Scientist: The target is the CRISPR type III-B/RAMP module-associated protein Cmr5, from Thermotogae.

Target sequence: MCEETKNIDQICAKYSFEITNRMIDDKHTPKEVLNLITKALSVLQQQGLYALGLFCMVENGTKQILDKSIEILGELKLLENSSEEDKLLQISKLSEKIHDLMFAIEVIEKTLIYARYHAKARVKESKNQGEEK

Starting nanobody, numbered sequentially along the chain: EVQLVESGGGLVQPGGSLRLSCAASGFTVSDLLFSWVRQAPGKGLEWIGRIDKGGDTLYNPSLKSLVTISRDNSKNTLYLQMNSLRAEDTATYYCATVDFNEETGDAILYWGQGTTVTVSS

Predicted complex (target, then binder):
Amino acid sequence: MCEETKNIDQICAKYSFEITNRMIDDKHTPKEVLNLITKALSVLQQQGLYALGLFCMVENGTKQILDKSIEILGELKLLENSSEEDKLLQISKLSEKIHDLMFAIEVIEKTLIYARYHAKARVKESKNQGEEK
Amino acid sequence: EVQLVESGGGLVQPGGSLRLSCAASGFTVSDLLFSWVRQAPGKGLEWIGRIDKGGDTLYNPSLKSLVTISRDNSKNTLYLQMNSLRAEDTATYYCATVDFNEETGDAILYWGQGTTVTVSS
Repeated sequence: MCEETKNIDQICAKYSFEITNRMIDDKHTPKEVLNLITKALSVLQQQGLYALGLFCMVENGTKQILDKSIEILGELKLLENSSEEDKLLQISKLSEKIHDLMFAIEVIEKTLIYARYHAKARVKESKNQGEEK
Repeated sequence: EVQLVESGGGLVQPGGSLRLSCAASGFTVSDLLFSWVRQAPGKGLEWIGRIDKGGDTLYNPSLKSLVTISRDNSKNTLYLQMNSLRAEDTATYYCATVDFNEETGDAILYWGQGTTVTVSS
């Protein structure tokens, strides 16, 4: 048994909440957040982790998705360097380790699925309160 | 069917200028947001800037004085003008866009094969 054991579900839940809330704090409406997370999840599922990283560089409003994904990978000790290396370079290096890459994709996918549900809930709350749009 | 093709790269001396092209097919370039990114040998990707549907541009602050992104709708082509080139601008340059199908929820990132710029004495 290792000295510390990470609960992957707790990590995914924590970061999914942070992604959704930070994007709303960045002044995106719940509907915009839902749209951006849905796009990010689709890119990840269809094209992989590096493509998600590039998507976040080119699509407005996705900074929290990339930043939190890097934090997750760091918390899971899947990154060889920490704060000073370019984020996409860190992801590129991870792609050289197939087991770590597959694990990273699973965790980030689960996190984005949870974040999408959080965003859906926020959209429903805004409609019920008359805050839609 | 959808394709982005970068061109215009080559060897250039320090202080020189180049204009790169990104020819789009399967898209109308005014319908989507397009970005330029680059990758120096052995380095990660660096975002250069973007042009949105309305033609408004935004640039990486560290490159803002050196680059200009423009669009020619009649040729369905985007351009990256680079001036005062330096050795550190040696890289492969890509254009990219995201196509999102609202009906299916599918999003796909498109980028080309890239065009290589070498800045050398």

Colleague: Every structure and effect on binding here is a model's prediction, plausible perhaps, but not measured.

Scientist: What happens when the binder changes serine 35 to valine and leucine 109 to isoleucine?

Colleague: That mutant is expected to reduce affinity sharply. In the starting binder, Ser35 in CDR1 rests against target Val58. Leu109 in CDR3 makes a backbone hydrogen bond to target Gln47 and covers a hydrophobic helical patch of Ala51, Leu54 and Phe55. The mutant cannot be placed reliably, so its contacts are unknown. Both new side chains branch close to the backbone, which may fit poorly here.

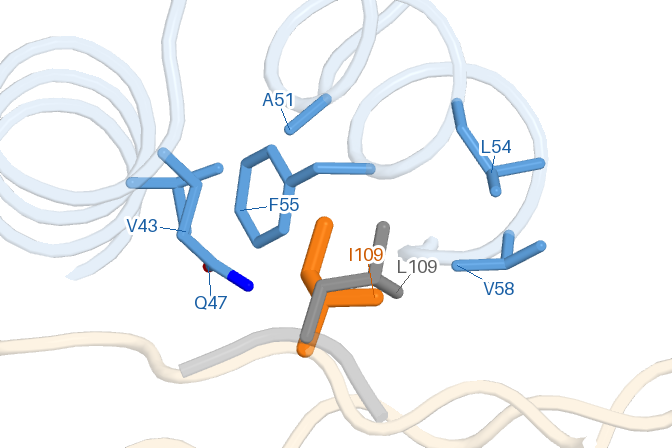
Leucine 109 to isoleucine is overlaid on the earlier pose, with the old side chain gray, the new one orange, and target residues including Gln47, Ala51, Leu54 and Phe55 blue. In every panel, a dashed line is a polar contact in that particular model; the text counts only contacts that most of the models share.

Scientist: And leucine 109 to isoleucine paired with aspartate 106 to alanine?

Colleague: It is a far poorer predicted binder, again without a dependable docking arrangement. Binder Asp106, in CDR3, only grazes target Ser42 and Gln46, so it has little contact to lose. Suspicion falls on the shared isoleucine, which has leucine's size but a different shape, although it is never tested alone.

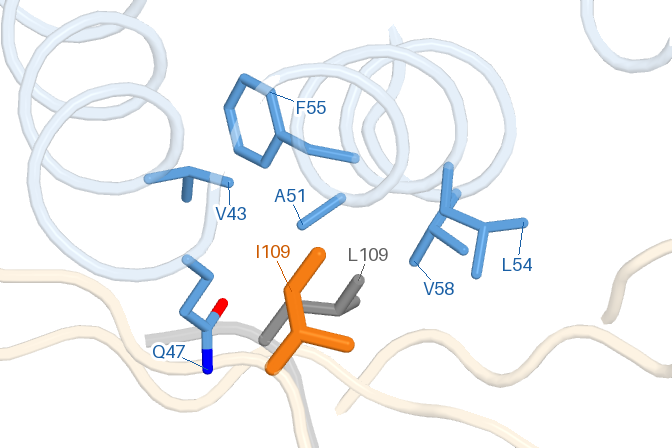
Leucine 109 to isoleucine is shown with target Gln47, Ala51, Leu54 and Phe55.

Scientist: What about smaller residues, serine 35 to glycine and leucine 109 to serine?

Colleague: These are predicted to destabilize the complex severely, and the binding geometry becomes uncertain. Glycine removes the side chain that meets target Val58, while a small, polar serine probably cannot cover target Ala51, Leu54 and Phe55 as leucine does. The starting design remains the parent sequence.

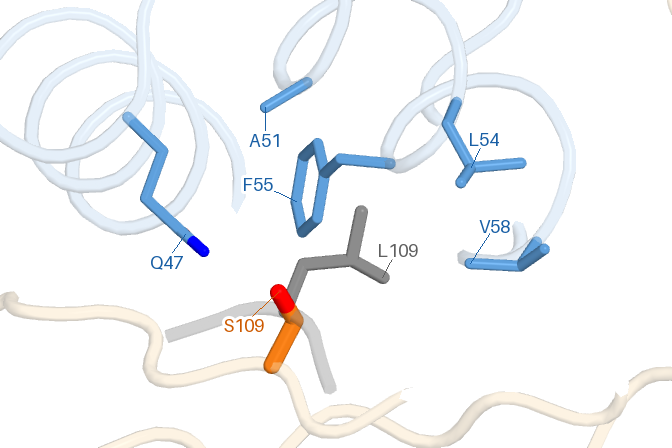
Leucine 109 to serine is superimposed on the earlier pose beside target Ala51, Leu54 and Phe55.

Scientist: How do glycine 105 to glutamate and aspartate 106 to isoleucine fare, both in CDR3?

Colleague: They are expected to enhance affinity. Binder Gly105 only brushes target Thr38 and Ser42, whereas glutamate lies against Thr38 and forms a salt bridge with target Arg116. Binder Ile106 settles onto target Gln46, which the aspartate hardly reaches, and binder Ile108 gains contact with Gln46 too. The loop appears to fit the helix more closely, though neither substitution can take sole credit. Both enter the parent sequence.

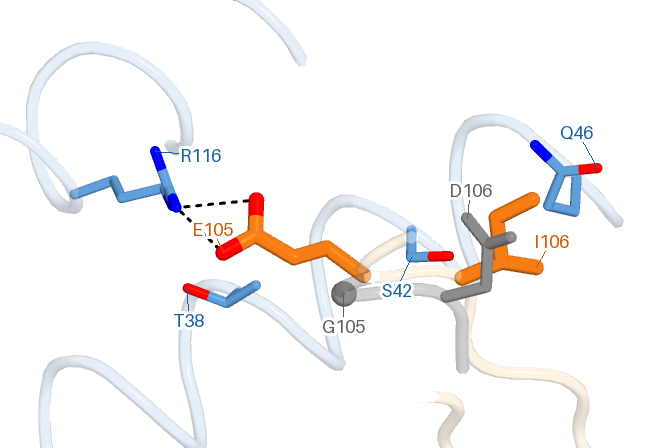
Glycine 105 to glutamate and aspartate 106 to isoleucine appear with target Thr38, Ser42, Gln46 and Arg116.

Scientist: On that background, what do phenylalanine 100 to methionine and isoleucine 106 to phenylalanine do?

Colleague: The pair is computed to be unfavorable and is dropped. Binder Phe100, in CDR3, spans target Thr38 and Lys39, but methionine keeps only Lys39. Binder Phe106 still meets target Gln46, as isoleucine does. A flexible chain may be a poor replacement for the broad ring at 100, though added bulk at 106 could also matter.

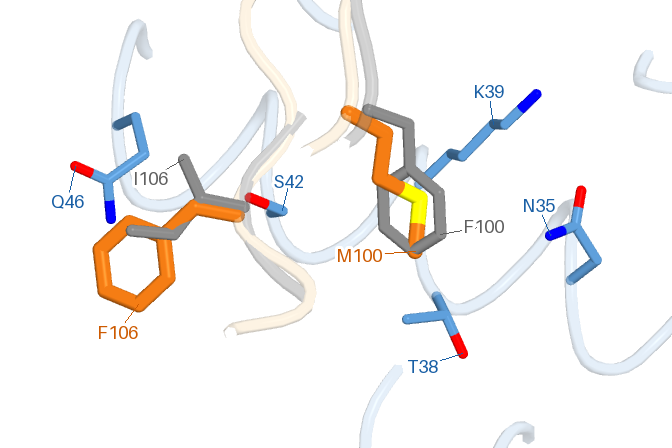
Phenylalanine 100 to methionine and isoleucine 106 to phenylalanine are drawn with target Thr38, Lys39 and Gln46.

Scientist: What about serine 35 to arginine with isoleucine 108 to valine?

Colleague: This is a poorer predicted binder, so the parent sequence stands. Binder Ser35 touches target Val58 and hydrogen bonds to its backbone. Arginine preserves that and adds packing and a salt bridge with Glu59 in a target loop. Meanwhile, binder Ile108 in CDR3 lies against target Gln46 and Gln47, while the shorter valine scarcely reaches Gln47. That loss, or the cost of accommodating arginine, may outweigh the new charge pair.

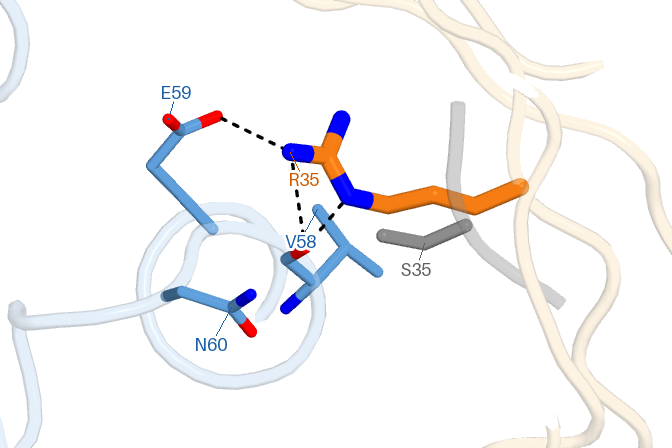
Serine 35 to arginine is shown beside target Val58, Glu59 and Asn60.

Scientist: And glutamate 105 to isoleucine together with alanine 107 to methionine?

Colleague: A large drop in affinity is predicted, with no trustworthy placement of the mutant. Isoleucine cannot reproduce the salt bridge from binder Glu105 to target Arg116. Binder Ala107, in CDR3, sits against target Lys39 and hydrogen bonds through its backbone to target Ser42. Such a close approach may leave no room for methionine.

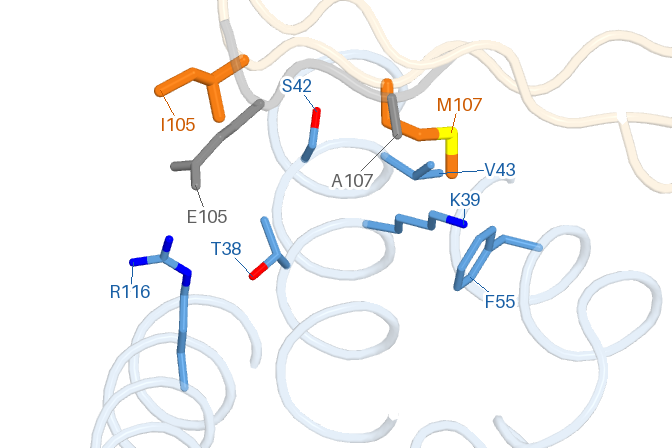
Alanine 107 to methionine and glutamate 105 to isoleucine are overlaid on the earlier pose near target Thr38, Lys39, Ser42 and Arg116.

Scientist: What comes of alanine 107 to valine and leucine 109 to tyrosine?

Colleague: They are computed to be strongly unfavorable, and no convincing complex emerges. In the parent sequence, Ala107 and Leu109 make backbone hydrogen bonds to target Ser42 and Gln47, respectively, with the leucine nestled against target Ala51 and Leu54. Larger side chains could push the loop away, which is how a substitution can break even a backbone bond.

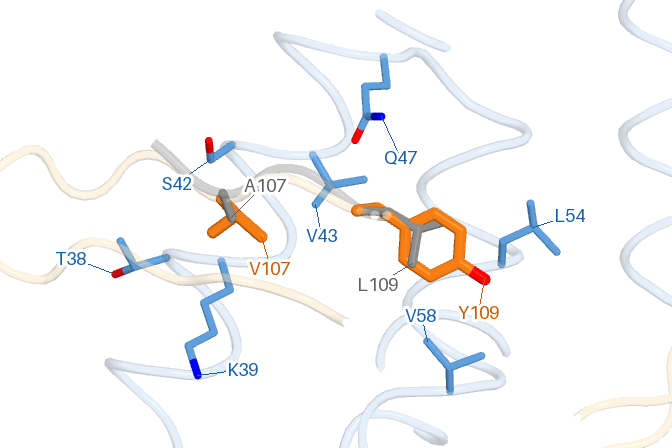
Leucine 109 to tyrosine and alanine 107 to valine are laid over the earlier pose with target Lys39, Ser42, Gln47 and Leu54.

Scientist: How about arginine 50 to serine and isoleucine 108 to tyrosine?

Colleague: Predicted affinity is essentially unchanged, and the parent sequence is retained. Binder Arg50, in CDR2, only skims target Asn60 in this background, and serine makes no lasting contact. Binder Tyr108 leans on target Gln46 and Gln47 just as isoleucine does. Both positions seem tolerant, unless opposing effects cancel.

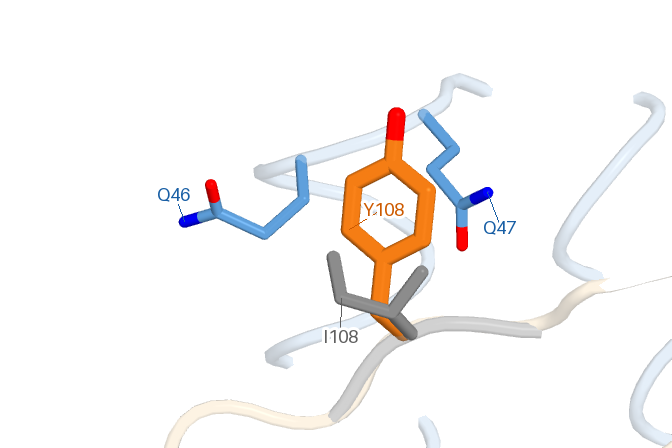
Isoleucine 108 to tyrosine appears beside target Gln46 and Gln47.

Scientist: What if CDR3 takes valine 98 to arginine and phenylalanine 100 to aspartate?

Colleague: That is predicted to destabilize the complex greatly, leaving the binder's position unresolved. Binder Val98 normally contacts target Phe55, and Phe100 covers target Thr38 and Lys39. Charged groups are costly to shield from water, so both sites may prefer nonpolar packing. A nearby lysine need not call for an acid, since much of its side chain is hydrocarbon.

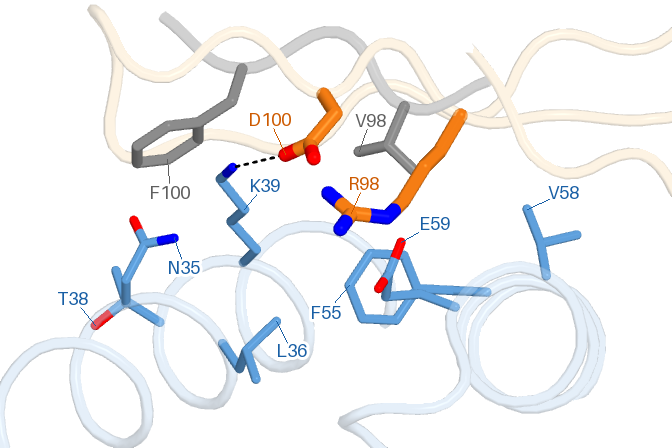
Valine 98 to arginine and phenylalanine 100 to aspartate are shown with target Thr38, Lys39, Phe55 and Val58.

Scientist: And isoleucine 108 to arginine with leucine 109 to tyrosine?

Colleague: The mutant is a much poorer predicted binder, too uncertain in placement to assign contacts. It alters both the isoleucine lying on target Gln46 and Gln47 and the leucine on target Ala51 and Leu54. Every mutant replacing binder Leu109 fares badly, whatever accompanies it, which suggests that this patch selects for leucine's shape.

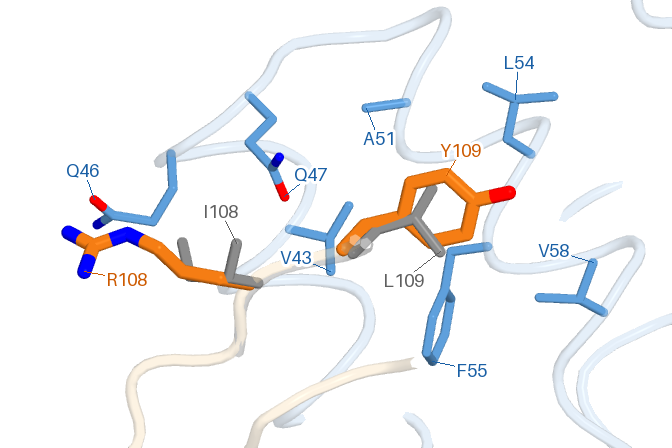
Leucine 109 to tyrosine and isoleucine 108 to arginine are drawn with target Gln46, Gln47, Ala51 and Leu54.

Scientist: What do glutamate 105 to arginine and isoleucine 106 to threonine give?

Colleague: They are expected to reduce affinity and are not kept. Binder Arg105 loses the salt bridge to target Arg116 and only brushes Thr38 and Ser42. Binder Thr106 gives up the packing on target Gln46 and merely grazes Ser42. Looser contact, perhaps with repulsion between the arginines, could explain the result.

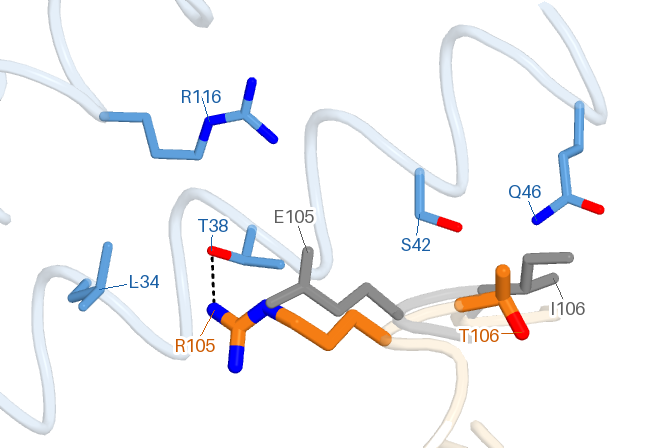
Glutamate 105 to arginine and isoleucine 106 to threonine appear with target Thr38, Ser42, Gln46 and Arg116.

Scientist: How about phenylalanine 34 to methionine and glutamate 105 to aspartate?

Colleague: This pair is predicted to stabilize the complex, and both join the parent sequence. Binder position 34, in CDR1, has no persistent target contact with either side chain. Binder Asp105 stays against target Thr38 but lacks glutamate's salt bridge to Arg116. The contacts do not explain the gain. An effect within the nanobody is possible, but the substitutions are not separated.

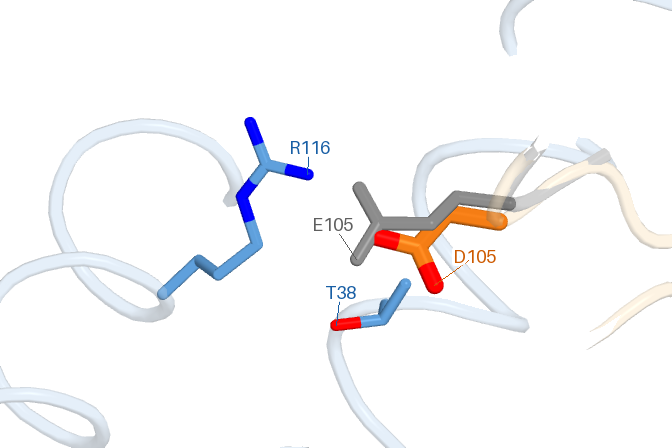
Glutamate 105 to aspartate is shown with target Thr38 and Arg116.

Scientist: What happens with aspartate 105 to serine and isoleucine 106 to serine?

Colleague: The change is computed to be unfavorable and is set aside. Binder Ser105 trades aspartate's packing on target Thr38 for faint contact with Thr38 and Ser42. Binder Ile106 only skims target Ser42 and Gln46 in this background, while Ser106 hydrogen bonds to Gln46, as does the backbone of binder Ala107. Binder Leu109 also gains target Phe55, but framework Leu45 loses target Tyr50. The new bonds may not repay the lost packing, since these polar groups can already bond to water.

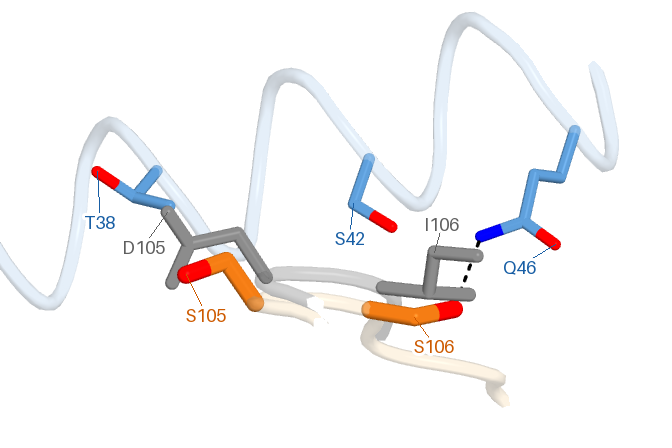
Aspartate 105 to serine and isoleucine 106 to serine are drawn beside target Thr38, Ser42 and Gln46.

Scientist: And aspartate 105 to glutamate with isoleucine 108 to arginine?

Colleague: Together they are computed to be about neutral, so the parent sequence stays. Binder Glu105 keeps target Thr38 and restores the salt bridge to Arg116. Binder Arg108 exchanges isoleucine's packing on target Gln46 for glancing contact with Val43, Gln46 and Gln47, and framework Leu45 loses target Leu54. Gains and losses may balance. Arginine's tolerability here also points toward Tyr109 as the trouble in their earlier pairing.

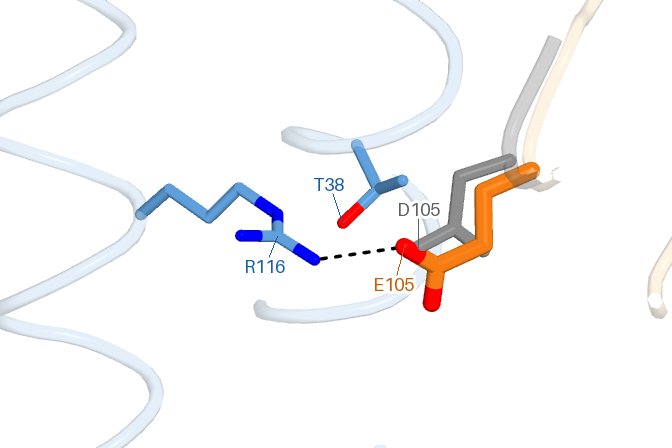
Aspartate 105 to glutamate appears with target Thr38 and Arg116.

Scientist: Which sequence comes out best overall?

Colleague: The one carrying phenylalanine 34 to methionine, glycine 105 to aspartate and aspartate 106 to isoleucine. It is a far better predicted binder than the start, with a confidently modelled interface.

Its sequence is: EVQLVESGGGLVQPGGSLRLSCAASGFTVSDLLMSWVRQAPGKGLEWIGRIDKGGDTLYNPSLKSLVTISRDNSKNTLYLQMNSLRAEDTATYYCATVDFNEETDIAILYWGQGTTVTVSS

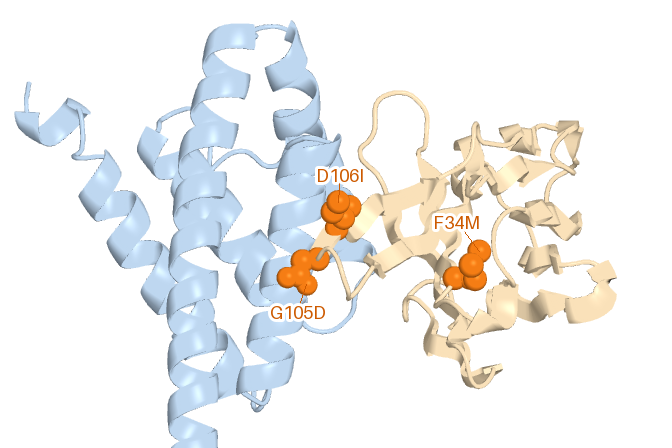
The whole final complex shows the target in pale blue and the binder in pale orange, with side chains that differ from the start as orange spheres.

Scientist: So what does Cmr5 want from a binder?

Colleague: The predictions favor nonpolar cover for the target's helical patch from Tyr50 to Val58. The binder's framework supplies Val37, Leu45, Trp47 and Trp111, while its Ser35 meets target Val58, Val98 meets target Phe55, and Leu109 fits target Ala51 and Leu54. They also favor an aromatic ring at binder position 100 over target Thr38 and Lys39, and a small alanine at 107, with the backbones of Ala107 and Leu109 bonding to target Ser42 and Gln47.

Around that core, the preferred designs have an acidic residue at 105 against target Thr38, with or without a salt bridge, and isoleucine at 106. Position 108 appears to accept several large side chains near target Gln46. Because substitutions come in pairs, the cautions are inferences: avoid replacing Leu109, enlarging Ala107, putting charges at 98 and 100, or giving up close packing just to add a polar bond.